Scientist: The target is the VRR-NUC domain-containing protein from Treponema primitia: MSNTPESKVLRACLKFLEDMGFYAWRNGVGAIQIRPGQFYRFGKPGSSDILGVLPGGKVLAVECKADKGRLSDIQKEFLKAVESLGGVVVVARSTKDIEKILCERGYLKTGILNFGE

The starting minibinder is: QLDEEFLKHIFGKQLRFILKIAKREIKKLKEKGASKEEIKKLERLLRRLERAAQRYFRYVSSPDSSDFEKHYDEAIKEFKKLKKAIKRVKKKL

The predicted pose of the binder on its target:
Amino acid sequence: MSNTPESKVLRACLKFLEDMGFYAWRNGVGAIQIRPGQFYRFGKPGSSDILGVLPGGKVLAVECKADKGRLSDIQKEFLKAVESLGGVVVVARSTKDIEKILCERGYLKTGILNFGE
Amino acid sequence: QLDEEFLKHIFGKQLRFILKIAKREIKKLKEKGASKEEIKKLERLLRRLERAAQRYFRYVSSPDSSDFEKHYDEAIKEFKKLKKAIKRVKKKL
Repeated sequence: MSNTPESKVLRACLKFLEDMGFYAWRNGVGAIQIRPGQFYRFGKPGSSDILGVLPGGKVLAVECKADKGRLSDIQKEFLKAVESLGGVVVVARSTKDIEKILCERGYLKTGILNFGE
Repeated sequence: QLDEEFLKHIFGKQLRFILKIAKREIKKLKEKGASKEEIKKLERLLRRLERAAQRYFRYVSSPDSSDFEKHYDEAIKEFKKLKKAIKRVKKKL
């Protein structure tokens, strides 16, 4: 498993969502070489690193970024599509970003991680 | 109903996480040298939160648990009190 700053954000966010009881999973997008010069591609390009389903059947999409990471155009397009269809989207640089949106949307009653850090 | 049972599950997991985090924060403050009086106050508030969480868990196990949000809200009120007290002690250190 990778140990990049972005993958650390992903693991922390997924663990936070699971600890809070939300239905969420890591979403895979990529390619696997099946033979020299031939690749099998999987997943929807631009789709977020974490996907989930919130109460009421709404899609949750979390794009994980390191501090200085930027969204690509196809990542922006995916998030806009989810949001326009009634889903909840967030670009997360830490678990606090997810906590904030979930509180704002009423899925958490109070900030749990906010102990004055 | 299915939605209701899922919400009961979500709220239960959140209360367990809240208790874990609150205990960890109090331990950190003890290690950082918070006074015995301050720690005693925090531990009294933690016990109030624990009792409210136990009332929630017992209630949702009963046959008619339609008022589960009320009991969850009671536990959240105790957590907010504890959170505020923890922040006050942190600011002094």

Colleague: Every structure and binding outcome we discuss is a computational prediction rather than a measurement.

Scientist: True or false: changing the binder's Q to N at position 14 and E to K at position 31 would cost it some predicted binding.

Colleague: True, the predicted loss is large. In the first helix, binder Q14 rests against target M20 and hydrogen-bonds to its backbone, while binder E31 has no lasting contact. The candidate cannot be placed reliably on the target. Asparagine may be too short for that bond, but neither change is tested alone.

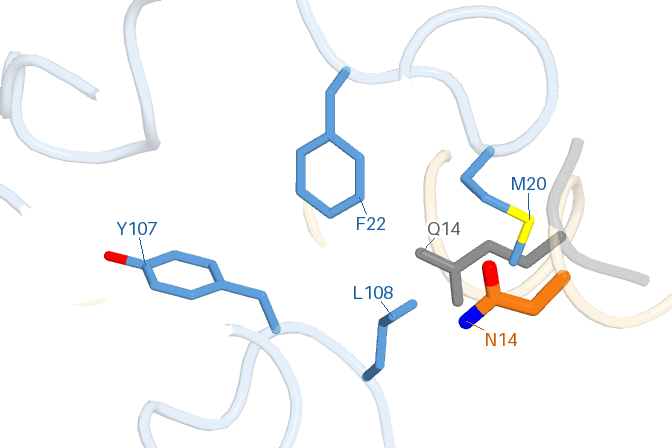
Q to N at binder position 14 near target M20, F22, Y107 and L108, with the old side chain gray, the new one orange and target residues blue. Each close-up shows one of several predicted models, with close polar atoms joined by dashes; some don't hold up in repeat predictions, and the text doesn't count them.

Scientist: Does the candidate with F to N at position 17 show enhanced predicted affinity?

Colleague: No, it is predicted to be diminished. Binder F17 lies across target D19, M20 and I112. With asparagine, no dependable binding arrangement emerges, perhaps because a small amide covers that surface poorly.

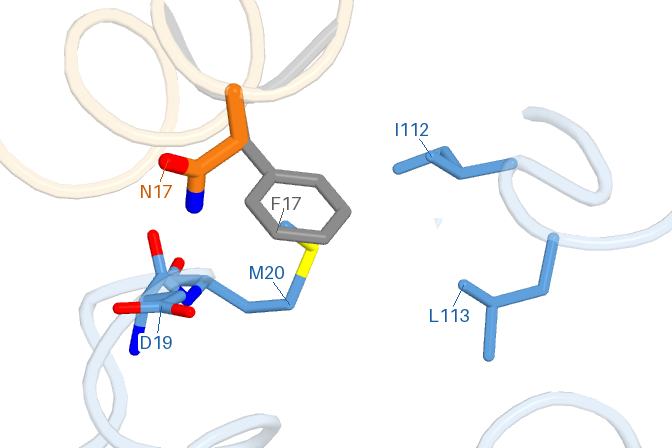
F to N at binder position 17, overlaid on the template's pose, near target D19, M20, I112 and L113.

Scientist: Does K to Y at position 83 cost us anything?

Colleague: Yes, predicted binding weakens. From the third helix, binder K83 hydrogen-bonds to target T110 and the backbone of G111, and leans on F115. The candidate's placement is uncertain; a rigid ring probably cannot reproduce the contacts of lysine's flexible chain and amino tip.

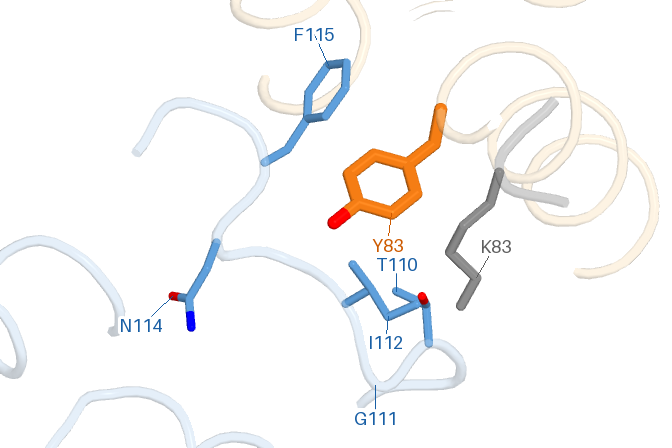
K to Y at binder position 83, near target T110, G111, N114 and F115.

Scientist: So if I introduce I to H at position 76, does modelled binding go down?

Colleague: No, it is predicted to hold steady. Binder I76 touches target K109. Histidine keeps that contact, reaches target I112 and hydrogen-bonds to the T110 backbone. The added contacts bring no clear benefit, so the starting design remains our template.

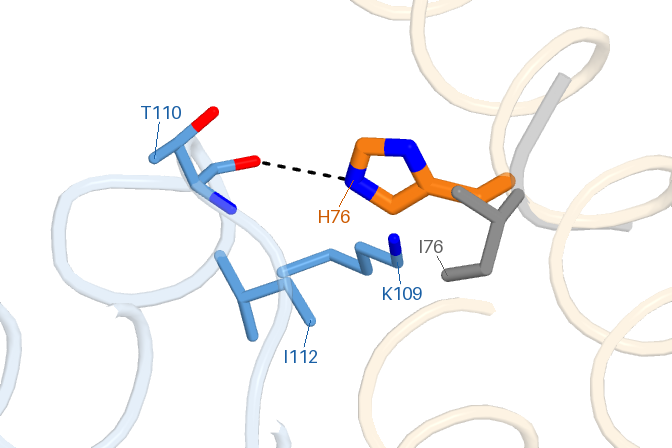
I to H at binder position 76, near target K109, T110 and I112.

Scientist: Should F to E at position 17 go into the affinity-maturation round?

Colleague: It is optional; predicted binding seems unaffected. Glutamate loses target I112 and sits near the like charge of D19, yet still lies against D19 and M20. Its longer reach than asparagine may help, and a ring is evidently not essential. The template keeps F17.

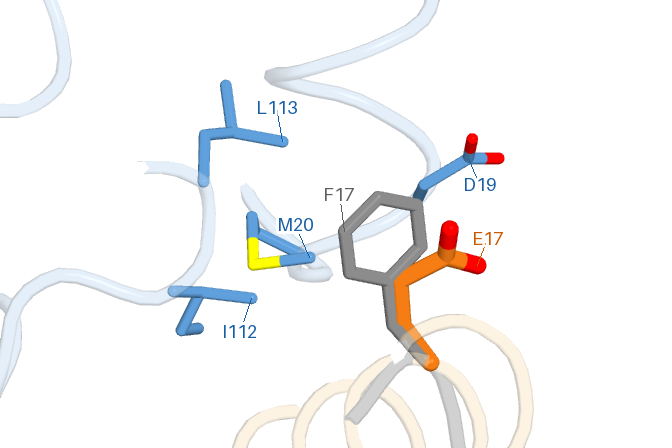
F to E at binder position 17, near target D19, M20, I112 and L113.

Scientist: Does L to N at position 7, with F to Y at position 17, improve predicted binding?

Colleague: No, binding is predicted to worsen. Binder L7 meets target P55, and binder F17 covers target D19, M20 and I112. Both changes add polarity at largely nonpolar contacts, but the candidate has no trustworthy placement, and I cannot separate their effects.

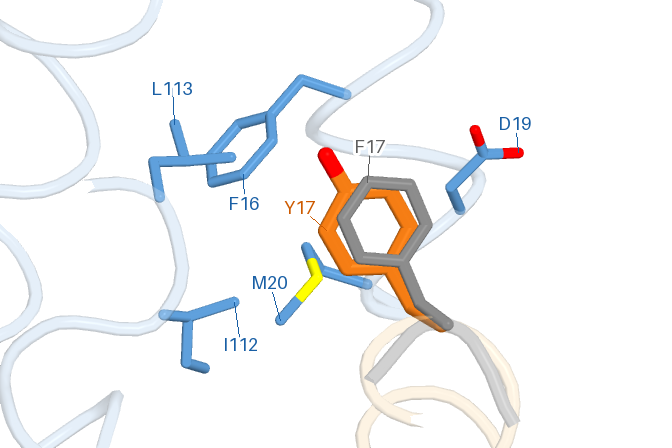
F to Y at binder position 17, near target F16, D19, M20 and I112.

Scientist: True or false: F to Y at position 6 would cost some predicted binding.

Colleague: False; it gains predicted binding and becomes the template. Binder F6 touches only target P55. Tyrosine keeps that contact, adds target V53 and L54, and hydrogen-bonds to the backbones of Y23 and V53. The added hydroxyl probably anchors the ring against these target strands.

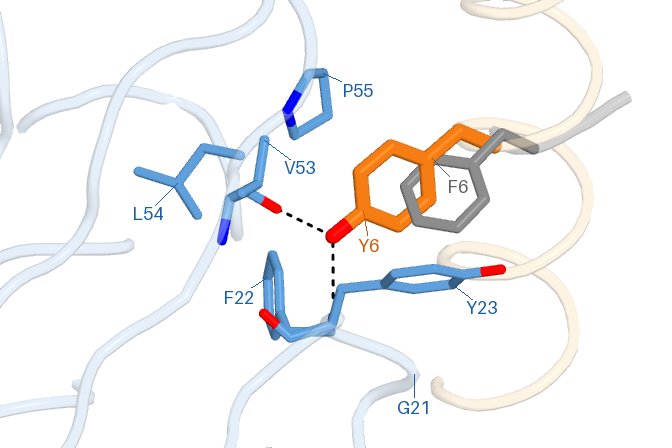
F to Y at binder position 6, near target Y23, V53, L54 and P55.

Scientist: Does I to V at position 10, with Q to M at position 14, enhance computed affinity over the template?

Colleague: No, computed affinity is greatly diminished. Binder I10 sits on target F22 and P55. In this template, binder Q14 touches target M20 and L108 and hydrogen-bonds to the Y107 backbone. Valine is shorter and methionine lacks the amide, so either could matter, though no reliable complex emerges to show how.

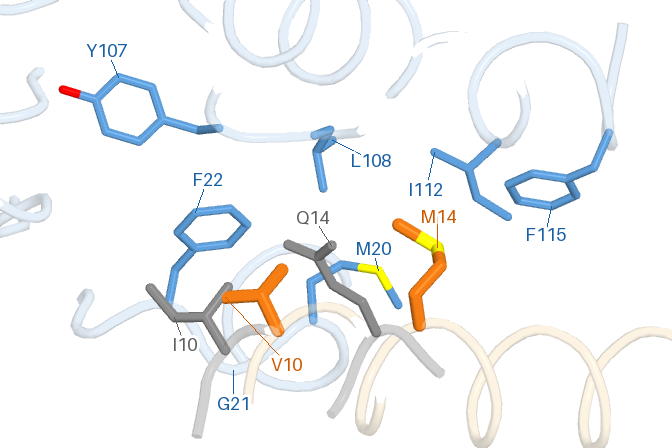
I to V at binder position 10 and Q to M at position 14, near target M20, F22, Y107 and L108.

Scientist: Do I to L at position 10 and D to E at position 73 cost us anything?

Colleague: Yes, some predicted binding is lost. Binder position 73 keeps its salt bridge to target K109. Leucine touches target G21 and F22 but lets go of P55, and binder Y6 loses target V53 and L54. That suggests the branching at position 10 matters, without isolating it.

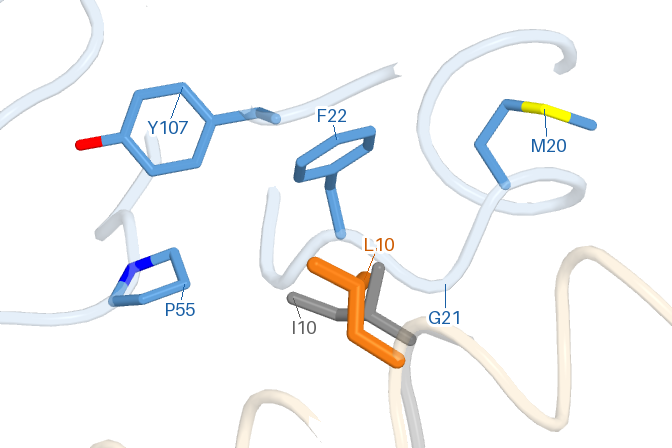
I to L at binder position 10, near target G21, F22 and P55.

Scientist: If I introduce I to L at position 21 and K to E at position 80, does modelled binding go down?

Colleague: No, it is predicted to rise sharply, and both changes enter the template. Binder I21 touches target F115, whereas leucine reaches both I112 and F115. At binder position 80, simple contact with target T110 becomes a hydrogen bond. Better nonpolar fit and a new acceptor may both help hold this target loop.

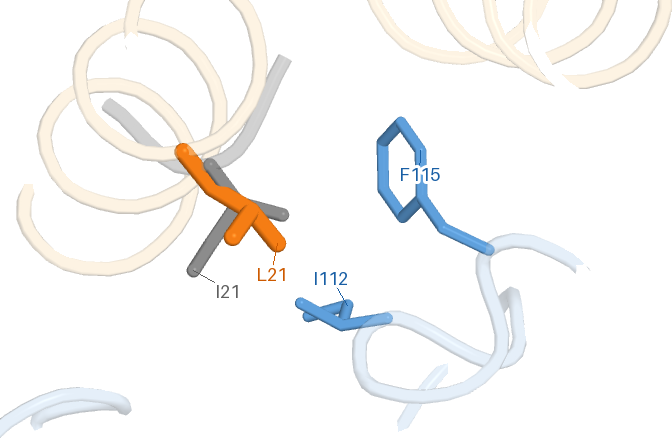
I to L at binder position 21, near target I112 and F115.

Scientist: Should I to M at position 10 and E to K at position 37 go into affinity maturation?

Colleague: No; together they seem to undermine predicted binding. Methionine touches target G21, F22 and P55, as isoleucine does, and binder position 37 stays off the interface. However, binder D3 and Y6 lose their hydrogen bonds to the backbones of target G56 and V53, respectively. The first helix may shift.

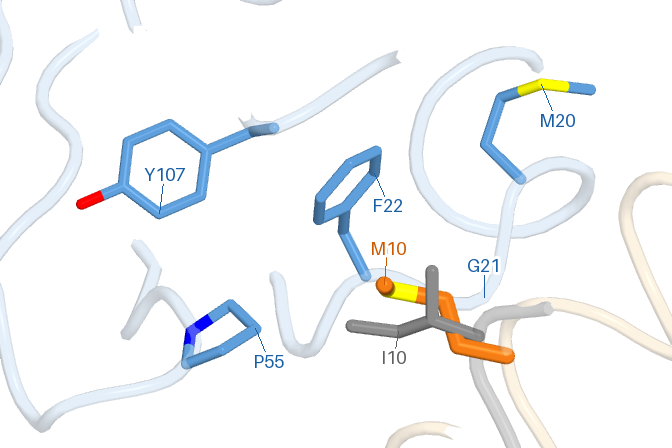
I to M at binder position 10, near target G21, F22, P55 and Y107.

Scientist: Does I to L at position 18 improve predicted binding?

Colleague: No, it makes predicted binding much worse. Leucine keeps target I112 and adds T110, but binder L7 loses target P55, binder I10 loses target G21, and binder Q14 loses its bond to the target M20 backbone. A different shape here seems to disturb how the whole helix sits.

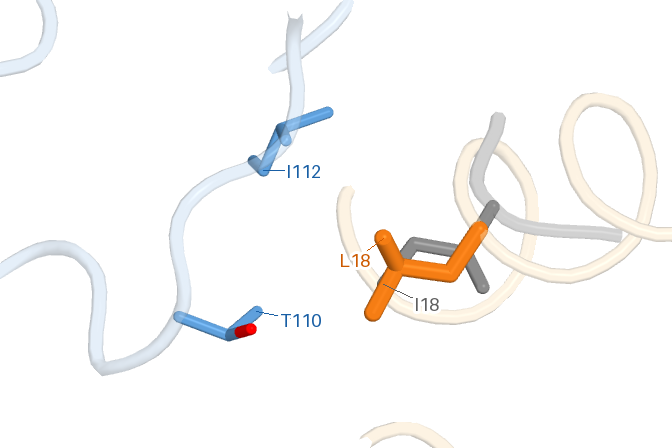
I to L at binder position 18, near target T110 and I112.

Scientist: True or false: D to L at position 3, with K to I at position 87, would cost predicted binding.

Colleague: True, predicted binding falls. Binder D3 hydrogen-bonds to the backbone of target G56; leucine's side chain cannot, and rests on P55. Binder Y6 also loses target V53. At binder position 87, isoleucine keeps target F115 but gives up G116. Either change could contribute.

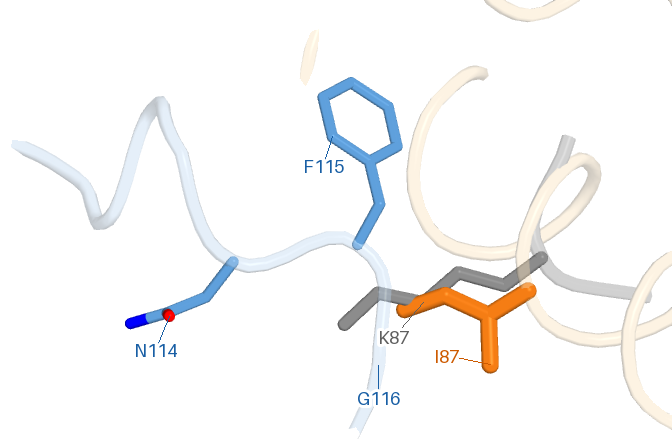
K to I at binder position 87, near target N114, F115 and G116.

Scientist: Does the candidate with Y to H at position 6 and I to V at position 76 show enhanced modelled affinity?

Colleague: No, modelled affinity is far lower. Binder Y6 spans target F22, Y23, V53, L54 and P55, whereas histidine retains only P55 and loses the backbone bonds. Valine keeps target T110 and adds K109, so losing tyrosine's reach is the likelier cause, though it is not tested alone.

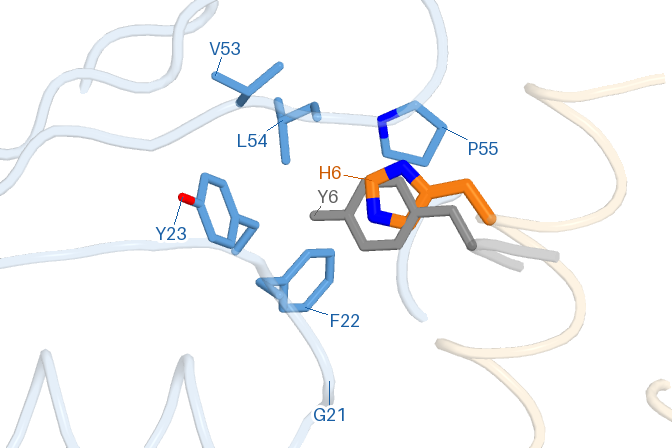
Y to H at binder position 6, near target F22, Y23, V53, L54 and P55.

Scientist: Does E to K at position 25, with K to I at position 87, cost us anything?

Colleague: No, the pair gains predicted binding and joins the template. Both positions still touch target F115, although isoleucine drops G116. Binder Q14 gains target I112, and binder K83 adds a hydrogen bond to the target N114 backbone, which may explain the gain. Neither change earns sole credit, but isoleucine's acceptance here casts suspicion on the earlier removal of binder D3.

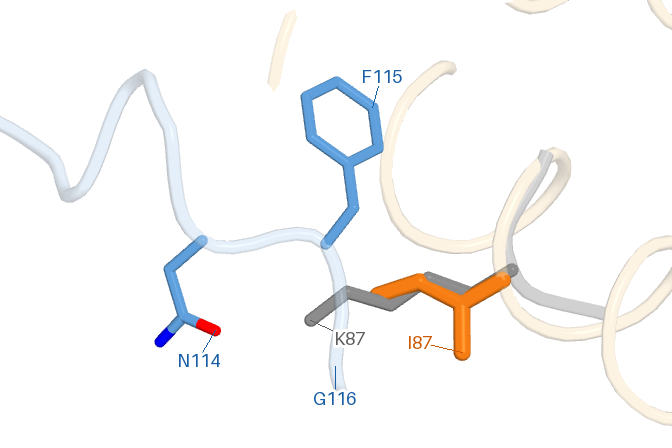
K to I at binder position 87, beside target N114, F115 and G116.

Scientist: So if I introduce I to Q at position 10 and A to V at position 53, does computed binding go down?

Colleague: Yes, it is predicted to drop. Glutamine hydrogen-bonds to the backbone of target G21 but abandons F22 and P55. Binder position 53 makes no lasting contact either way. The new bond apparently does not repay the lost nonpolar contact.

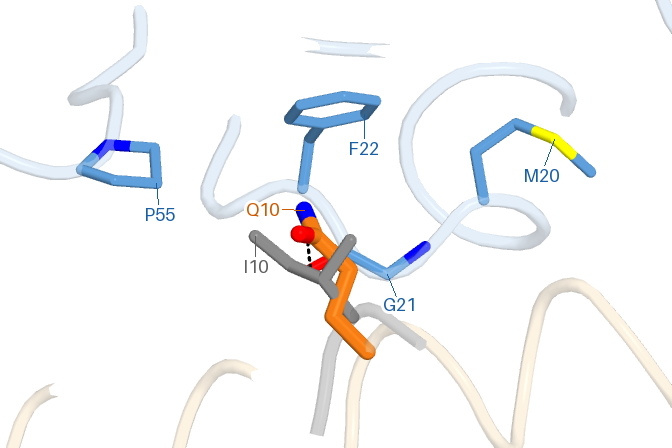
I to Q at binder position 10, near target G21, F22 and P55.

Scientist: Should D to Q at position 3 and K to E at position 83 go into affinity maturation?

Colleague: No; they seem to undermine predicted binding severely. Glutamine preserves the contacts with target P55 and G56. Glutamate still touches target F115 but loses lysine's hydrogen bonds to T110 and the G111 and N114 backbones. That is the more plausible cause, since a carboxylate cannot donate to backbone carbonyls.

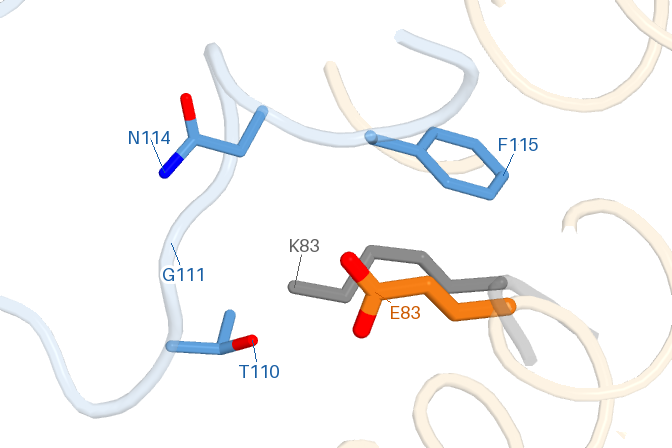
K to E at binder position 83, near target T110, G111, N114 and F115.

Scientist: Does I to M at position 10, on its own, improve predicted binding?

Colleague: No, predicted binding gets worse. Methionine retains target G21, F22 and P55, but binder D3 loses its bond to target G56, and binder Y6 loses contact with target F22 and Y23. New backbone bonds from binder Y6 and K13 apparently do not compensate. Methionine alone is enough to hurt, perhaps by displacing its neighbours.

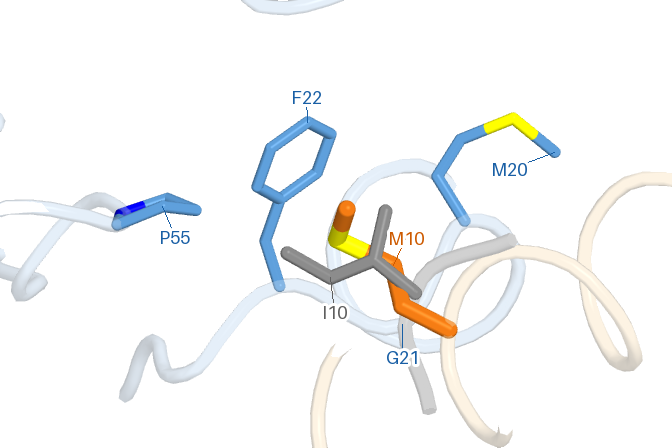
I to M at binder position 10, near target M20, G21, F22 and P55.

Scientist: Which design comes out best overall?

Colleague: The current template, predicted to bind far better than the start, with a confidently modelled interface. It carries F to Y at position 6, I to L at position 21, E to K at position 25, K to E at position 80 and K to I at position 87.

Its sequence is: QLDEEYLKHIFGKQLRFILKLAKRKIKKLKEKGASKEEIKKLERLLRRLERAAQRYFRYVSSPDSSDFEKHYDEAIKEFEKLKKAIIRVKKKL

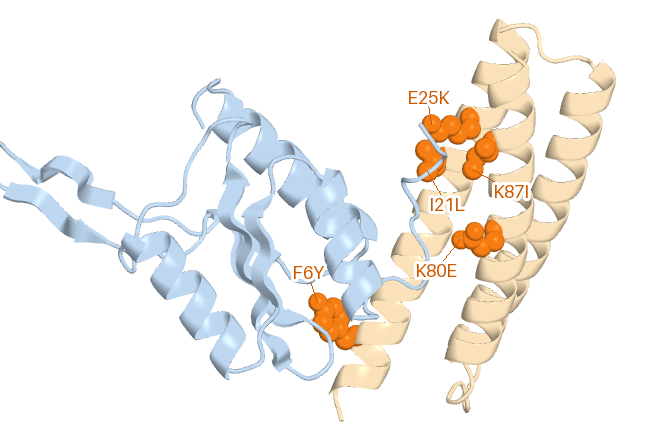
The final complex, with the target pale blue, the binder pale orange and side chains that differ from the start as orange spheres.

Scientist: What does this target want from a binder?

Colleague: The predictions favor closely fitted nonpolar contacts combined with hydrogen bonds to the target's backbone. On the binder's first helix, that means tyrosine at 6 to reach target Y23 and V53, isoleucine at 10 against target F22 and P55, and isoleucine at 18 against target I112. Paired changes also support hydrogen-bonding side chains at binder positions 3 and 14. Position 17 accepts phenylalanine or glutamate, but fares worse with asparagine.

Along the target loop from K109 to F115, they favor lysine as a donor at binder position 83, and the best design keeps binder D73 opposite target K109. Binder L21 with E80, and K25 with I87, are favored as pairs, while binder F79 and I86, never varied, help surround target F115.

They disfavor tyrosine or, probably, an acid at binder position 83, a shorter ring at 6, and reshaping the isoleucines at 10 and 18. Even a conservative change that keeps its own contacts can loosen others along the helix.